Scientist: Which surface does this nanobody cover on its target, an HPr domain-containing protein from Peribacillus?

The target sequence is: MNQTISSKLTFDKKLSMQQIMDLFEISKNYEGSIYFVCKNRVVEPERLSKLVSFMLTLEDCSDLKIMIEGPEVQAIMQKINECCAGSYVSEDKMDFVVHSNHKIKL

The starting binder is: QVQLQESGGGLVQPGGSLRLSCAASGDLSNIRIVGWYRQAPGHQRELVAVKLHGGNTIYTESVKGRFTISRDNARKMVYLQMNSLKPEDTAVYYCNAYKRLSSSGGGDGYDYWGQGTQVTVSS

This is the structural model for those sequences.
């Protein structure tokens, strides 16, 4: 099943190292793709050293856009939200799209 | 192994246009992101425009509406059309591809970079 969801989290606290490691584990174990976007940077949280660097510099961008492509994207977004609980103050859901495998395109 | 080669850079006046090209070759399986980054002297390399696996695009805010990323899958090319160029766009532009090691799930991967092409916007 091919789905896309995106959401924006507004952070008021830096993530702990444990939260960063949990994000990495969620991403490593997910067959689809997860992207974190902030201003001029994009990272896949499955890339641990880049994720650590990205999250340590997040103060320049209090809003983090999260994009997920693959199966069960709502469940994965929920896991990410739970992982970051206590560190963000708001979530704005932006898009949810289910992609068709149909040859006819609209 | 992925090989990337940029072309199309040069000197242009403010308000001008350039089209950057990136030719990709080698084993292109499991590429998740392709696109363009830039680096000005004394600055960190920054995202300009990328295409994600699912077809979504991301542009840095300063180039939205002026730059357009596109690709030609048959020729294995990625393009960056750069319009309304400003002195602030002066940088070395790099083609980038991120290739995941596993096709079946998330994990580590590699970035591949071209050598860079200089874009200079000067009055």
């Amino acid at each position: 099943m091919n789905q896309t969801i995106s959401s924006k989290l507004t952070f008021d606290k830096k993530l702990s190292m444990q939260q960063i490691m949990d994000l990495f584990e969620i991403s490593k174990n997910y067959e689809g793709s997860i992207y974190f976007v902030c201003k001029n940077r994009v990272v896949e949280p499955e890339r641990l050293s880049k994720l650590v660097s990205f999250m340590l510099t997040l103060e320049d961008c209090s809003d983090l856009k999260i994009m997920i492509e693959g199966p069960e994207v709502q469940a994965i977004m929920q896991k990410i939200n739970e992982c970051c609980a206590g560190s963000y103050v708001s979530e704005d859901k932006m898009d949810f799209v289910v992609h068709s495998n149909h040859k006819i395109k609209l | 192994q992925v090989q990337l080669q940029e072309s199309g850079g040069g000197l242009v006046q403010p308000g001008g246009s350039l089209r950057l090209s990136c030719a990709a070759s080698g084993d292109l399986s499991n590429i998740r992101i392709v696109g363009w980054y830039r680096q000005a002297p004394g600055h960190q390399r920054e995202l300009v425009a990328v295409k994600l696996h699912g077809g979504n695009t991301i542009y840095t805010e300063s180039v939205k509406g002026r730059f357009t990323i596109s690709r030609d899958n048959a020729r294995k090319m990625v393009y960056l059309q750069m319009n309304s160029l400003k002195p602030e766009d002066t940088a070395v532009y790099y083609c980038n591809a991120y290739k995941r090691l596993s096709s079946s799930g998330g994990g580590d991967g590699y970035d591949y970079w071209g050598q860079g092409t200089q874009v200079t916007v000067s009055s």

Colleague: It covers a sheet face bearing target Y35, V37, V42 and M67, bordered by the charged E44, E46, R47 and E69. None of these binders has been made or assayed, so structures and outcomes alike are computed.

Scientist: Each step starts from the best design so far, the incumbent. What do the swaps R32I and L52Y do?

Colleague: Binder R32, in CDR1, hydrogen-bonds to target S33, and L52, in CDR2, rests against target Y35 and M67. The pair is predicted to diminish binding sharply. No reliable placement emerges, and either swap could be responsible.

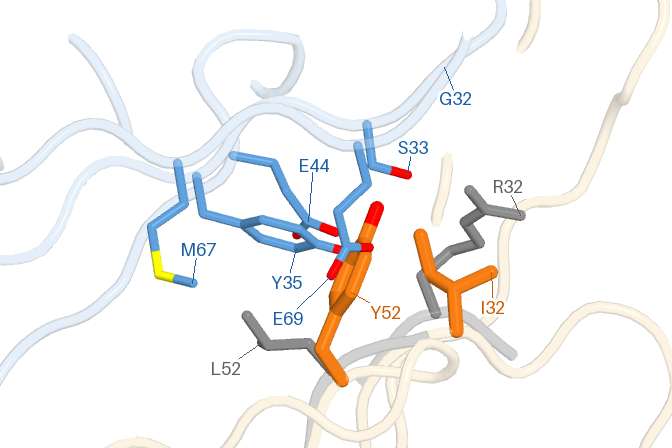
R32I and L52Y on the earlier pose near target S33, Y35 and M67, with old side chains gray, new ones orange and target residues blue. Here and below, any dashes link polar atoms that lie close in one sampled model; only those that persist from model to model count as bonds in the text.

Scientist: What about G54S with G105D?

Colleague: Binder G54 hydrogen-bonds through its backbone to target E69, while G105, in CDR3, grazes target Y30 and E31. This step is predicted to diminish binding greatly, leaving the pose uncertain. Lost glycine flexibility is one possible cause.

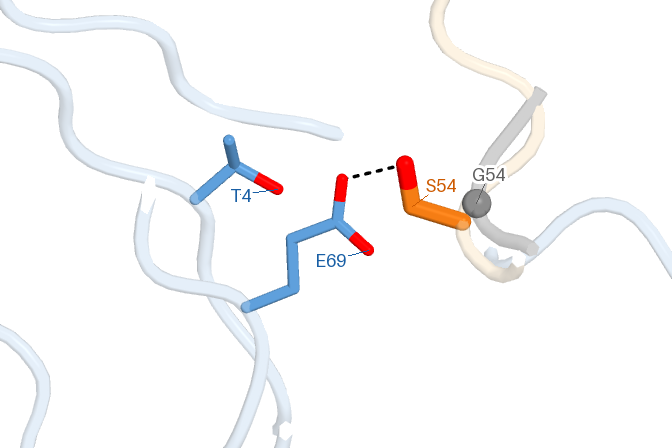
G54S beside target T4 and E69.

Scientist: And I33R alone?

Colleague: Binder I33, in CDR1, lies against target Y35 and E44. Arginine is predicted to boost binding and joins the incumbent. It meets target V42 and forms a salt bridge with E44, which probably outweighs repulsion from nearby R47. Neighboring binder residues gain contacts with target Y35 and L106.

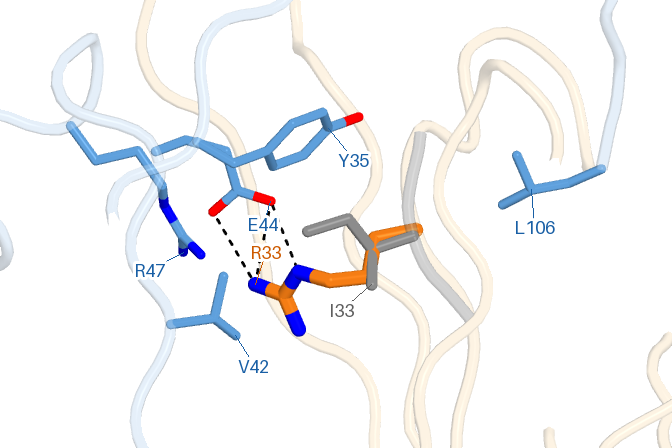
I33R among target Y35, V42, E44 and R47.

Scientist: How do R100G and Y110W fare?

Colleague: In CDR3, R100 pairs with target E46 and hydrogen-bonds to the G32 backbone, while binder Y110 skims target R47. Together the swaps are predicted to diminish binding severely. There is no dependable pose, though losing arginine's polar contacts is a plausible cause.

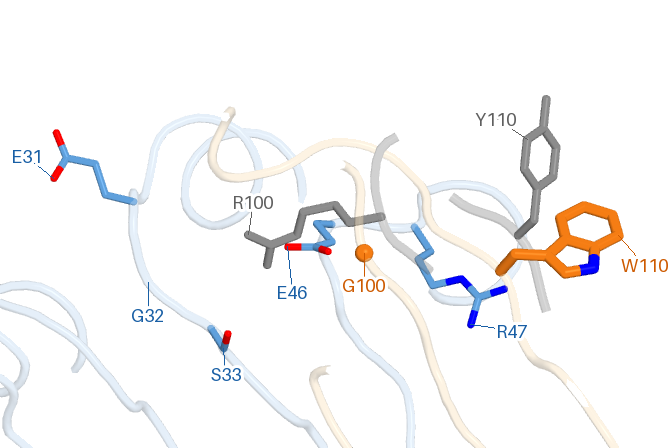
R100G and Y110W near target G32, E46 and R47.

Scientist: What happens with G106D and Y110S?

Colleague: Binder G106 shares a backbone hydrogen bond with target Y30, and Y110 has that light touch on target R47. Predicted binding holds about level, so the incumbent stays. The aspartate brushes target K28, the serine brushes R47, and CDR1 loses its packing on target L106. The Y30 bond appears dispensable.

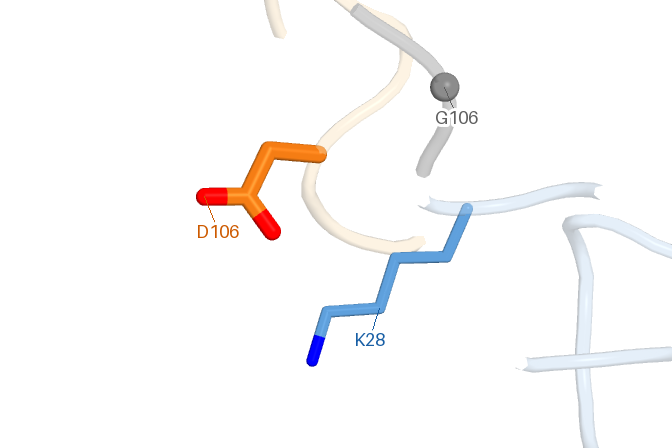
G106D near target K28, with the old binder laid onto the new pose.

Scientist: And L52I with R100H?

Colleague: Binder L52 sits on target Y35 and M67, and R100 holds target G32 and E46. This combination is predicted to diminish binding steeply, with no trustworthy pose. Histidine, shorter and mostly neutral, may fail to keep the salt bridge, but isoleucine could contribute too.

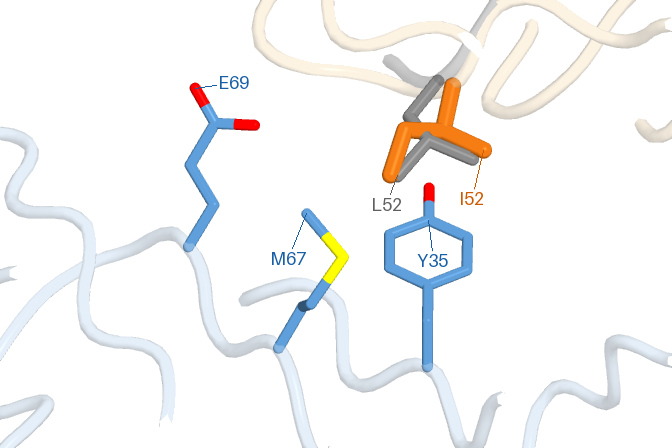
L52I beside target Y35, M67 and E69.

Scientist: What does D111L do?

Colleague: Binder D111, in CDR3, forms salt bridges with target R47 and K50. This single swap is predicted to diminish binding drastically. The binder cannot be placed with confidence, probably because leucine offers those positive side chains no partner.

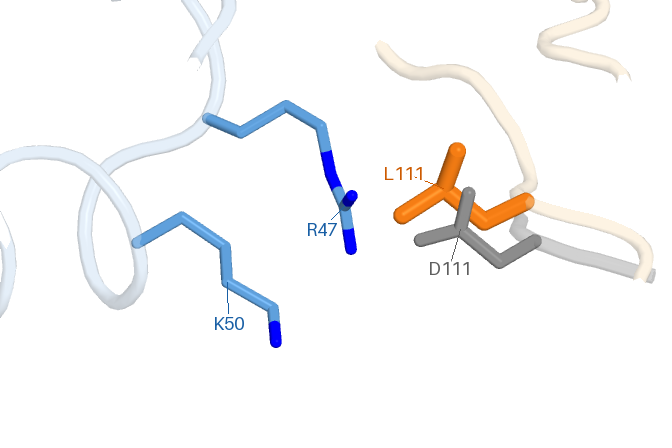
D111L beside target R47 and K50.

Scientist: How about R100L with S104L?

Colleague: Binder R100 engages target G32 and E46, whereas S104 only grazes target E31. The two leucines are predicted to diminish binding greatly, and the pose is unresolved. Every R100 replacement so far fares badly, suggesting arginine matters, although none comes alone.

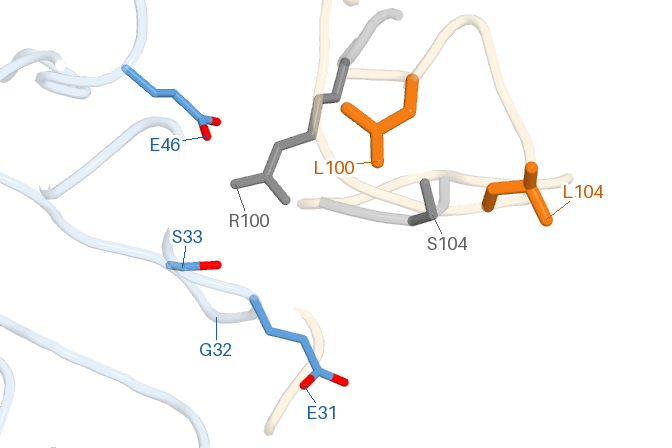
R100L and S104L near target E31, G32 and E46.

Scientist: What comes of L28T and L52F?

Colleague: Binder L28, in CDR1, has no lasting target contact, and L52 lies on target Y35 and M67. The step is predicted to boost binding, so both swaps carry forward. Phenylalanine keeps those partners and adds target V42, while binder L47 leaves V42 and binder I58 leaves M67. Binder T60 replaces binder E46 in bonding to target N40. The ring may cover this hydrophobic patch better, though its effect isn't isolated.

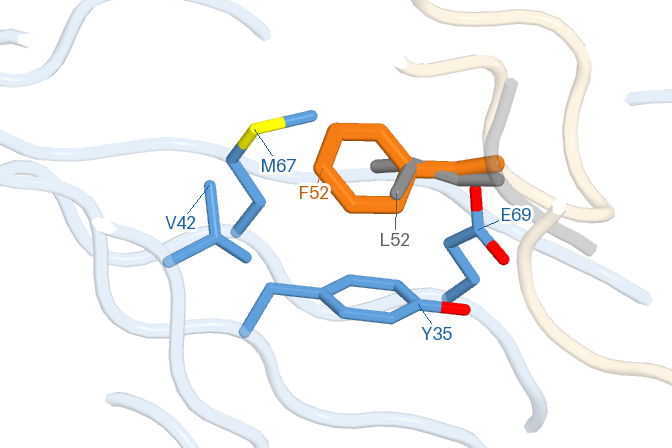
L52F among target Y35, V42 and M67.

Scientist: And F52L together with H53R?

Colleague: Binder F52 covers that patch, and H53 lightly touches target Y35 and E69. These swaps are predicted to diminish binding. Leucine trades target V42 for E69, and arginine approaches target K103. Reduced hydrophobic cover and charge repulsion could both contribute.

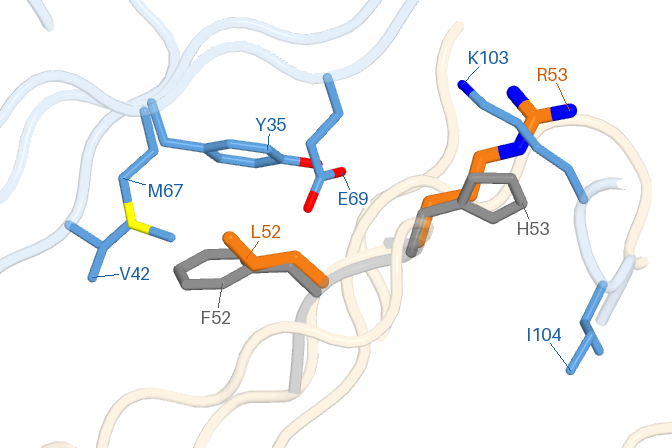
F52L and H53R near target Y35, V42, M67 and K103.

Scientist: What about Y98E with Y110Q?

Colleague: Binder Y98, in CDR3, leans on target E44 and R47 and hydrogen-bonds to target E46, while Y110 skims R47. The pair is predicted to diminish binding. Glutamine keeps the light touch. Glutamate bridges to target R47 but sits against the negative E44, so this patch of mixed charges may suit a neutral ring better.

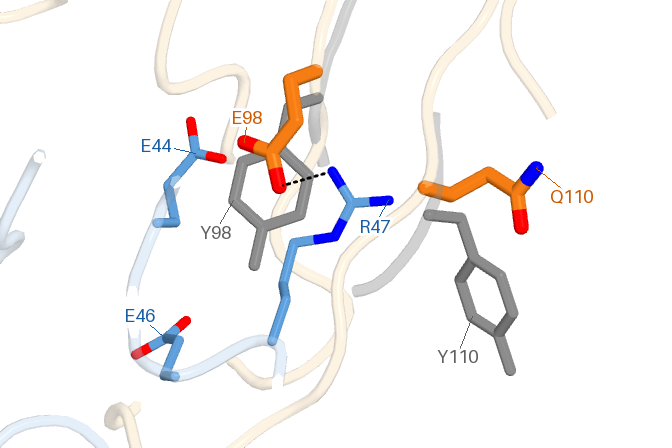
Y98E and Y110Q beside target E44, E46 and R47.

Scientist: How does G54Y fare?

Colleague: Binder G54 has its backbone bond to target E69. Tyrosine leaves predicted binding essentially unchanged and isn't kept. It hydrogen-bonds to target N2 and lies against N2, E69, H99 and K103. These added contacts don't explain the lack of gain.

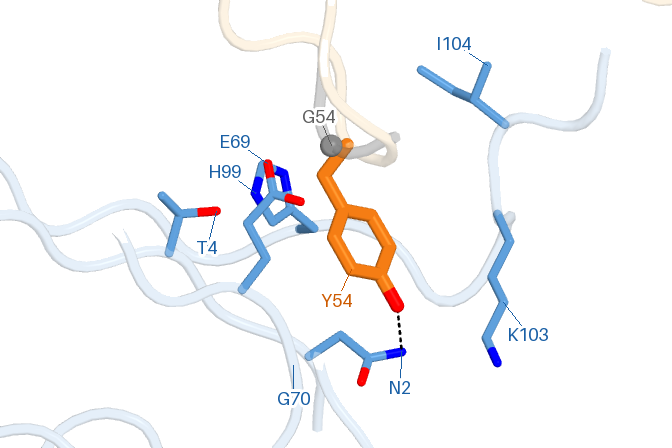
G54Y among target N2, E69, H99 and K103.

Scientist: And G105V with D111Q?

Colleague: Binder G105 brushes target Y30 and E31, and D111 pairs with target R47. This step is predicted to diminish binding heavily, without a credible pose. Taken with D111L, it suggests that the negative charge matters, although valine may share the blame.

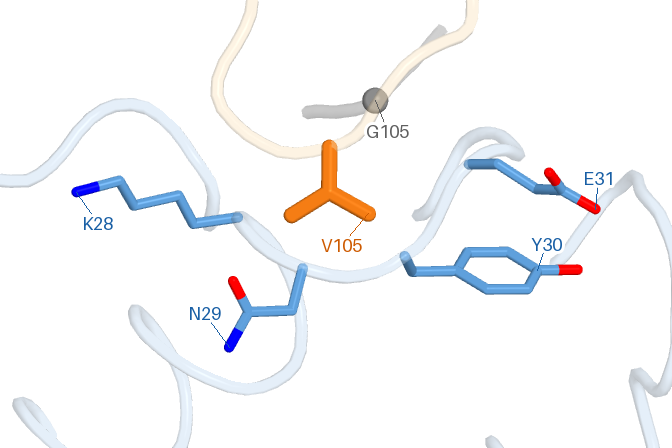
G105V near target Y30 and E31.

Scientist: What do G107H and G109D do?

Colleague: Both glycines sit in CDR3, with G107 just reaching target K28 and E46, and G109 target R47. Replacing them is predicted to diminish binding. Neither new residue holds a contact, the binder shifts, and its G106 loses the bond to target Y30, while its R32 and R100 gain bonds to the target backbone. An altered loop shape may be responsible.

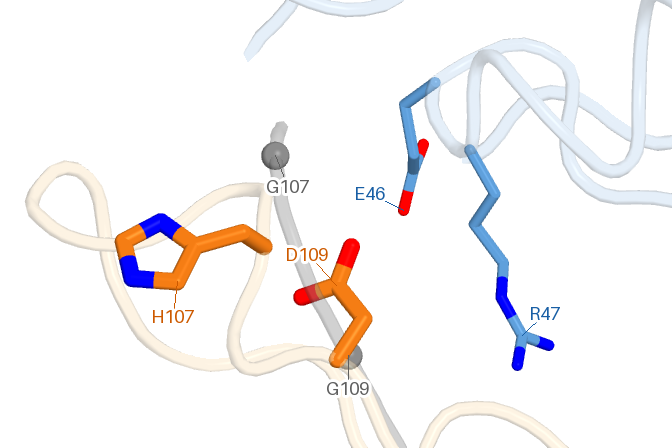
G107H and G109D near target E46 and R47, with the old binder laid onto the new pose.

Scientist: What about G54Y with G109D?

Colleague: Binder G54 bonds to target E69, and G109 grazes target R47. Together the swaps are predicted to boost binding, and both enter the incumbent. Tyrosine hydrogen-bonds to target N2 and rests on N2, E69 and H99, while aspartate makes no stable contact. Binder R32 gains bonds to the target backbone at E31 and G32, and binder R33 meets target Y35, though CDR3 loses bonds to target Y30 and E31. Since tyrosine alone makes little difference, aspartate may help indirectly, perhaps only in this pairing.

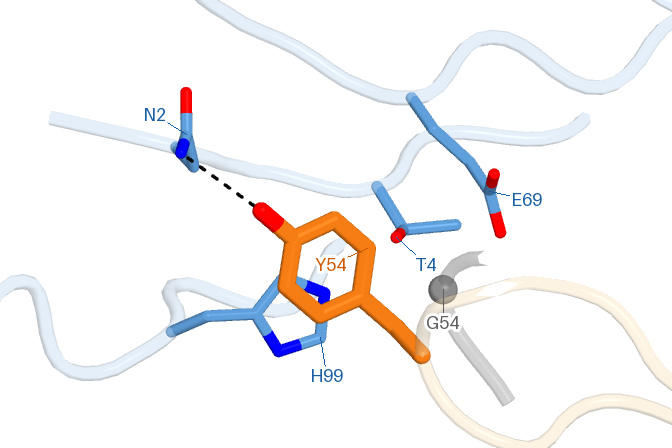
G54Y beside target N2, E69 and H99.

Scientist: And F52V with G106H?

Colleague: Binder F52 spans target Y35, V42 and M67, while G106 now lacks a regular partner. The swaps are predicted to diminish binding sharply. The pose moves, histidine finds no lasting contact, and valine touches target Y35 and E69. It is probably too short to span the patch, though histidine may also disturb CDR3.

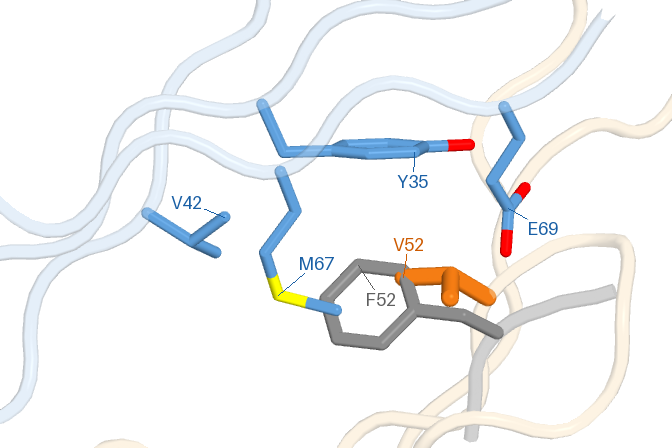
F52V near target Y35, V42 and M67.

Scientist: How do F52L and D109G fare?

Colleague: Binder F52 covers the same patch, and D109 has no steady partner. Reverting both is predicted to diminish binding. Leucine keeps target Y35 and M67 but misses V42, and glycine grazes target R47. The contacts recently gained by binder R32 and R33 disappear, so the cost may be partly indirect.

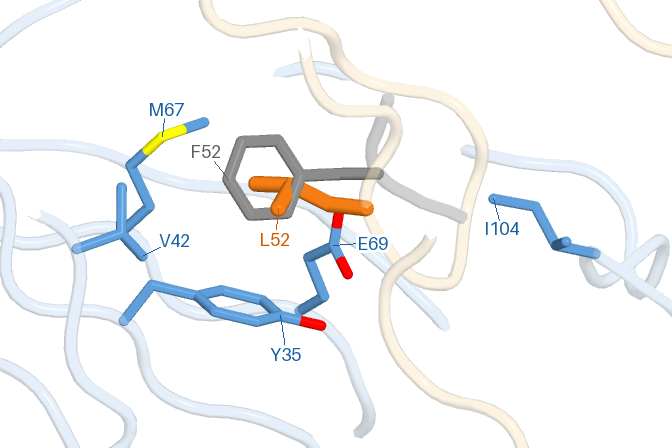
F52L beside target Y35, V42 and M67.

Scientist: Which design is best overall?

Colleague: The incumbent carrying L28T, I33R, L52F, G54Y and G109D, a set predicted to boost binding greatly over the start.

Its sequence is: QVQLQESGGGLVQPGGSLRLSCAASGDTSNIRRVGWYRQAPGHQRELVAVKFHYGNTIYTESVKGRFTISRDNARKMVYLQMNSLKPEDTAVYYCNAYKRLSSSGGGDDYDYWGQGTQVTVSS

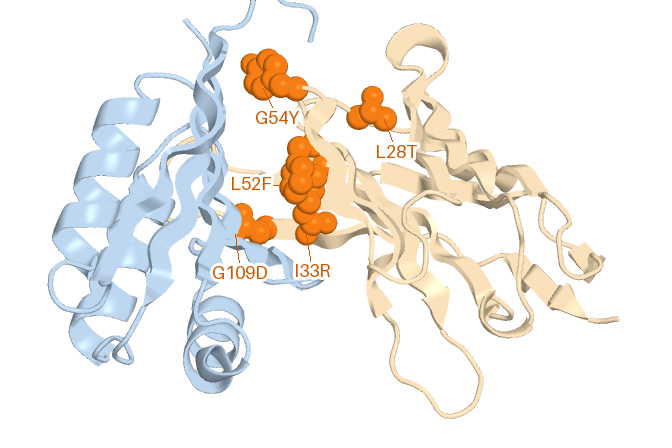
The final complex, with the target pale blue, the binder pale orange and side chains that differ from the start as orange spheres.

Scientist: So what does this target want from a binder?

Colleague: The predictions favor a hydrophobic center with matched charges around it. At the center, they favor binder F52 over target Y35, V42 and M67. Designs with smaller side chains there fare worse, as does one with tyrosine, though each comparison includes another swap. Around it, they favor binder R33 against target E44, R100 against target E46 and D111 against target R47, with single swaps supporting R33 and D111.

They also favor keeping binder R32 for hydrogen bonds along target E31 to S33, and a neutral Y98 across the mixed charges. Binder Y54, reaching target N2 and H99, shows a predicted benefit only alongside D109. They disfavor removing the salt-bridging charges, and probably placing an acid at binder 98 or a positive charge at binder 53, beside target K103.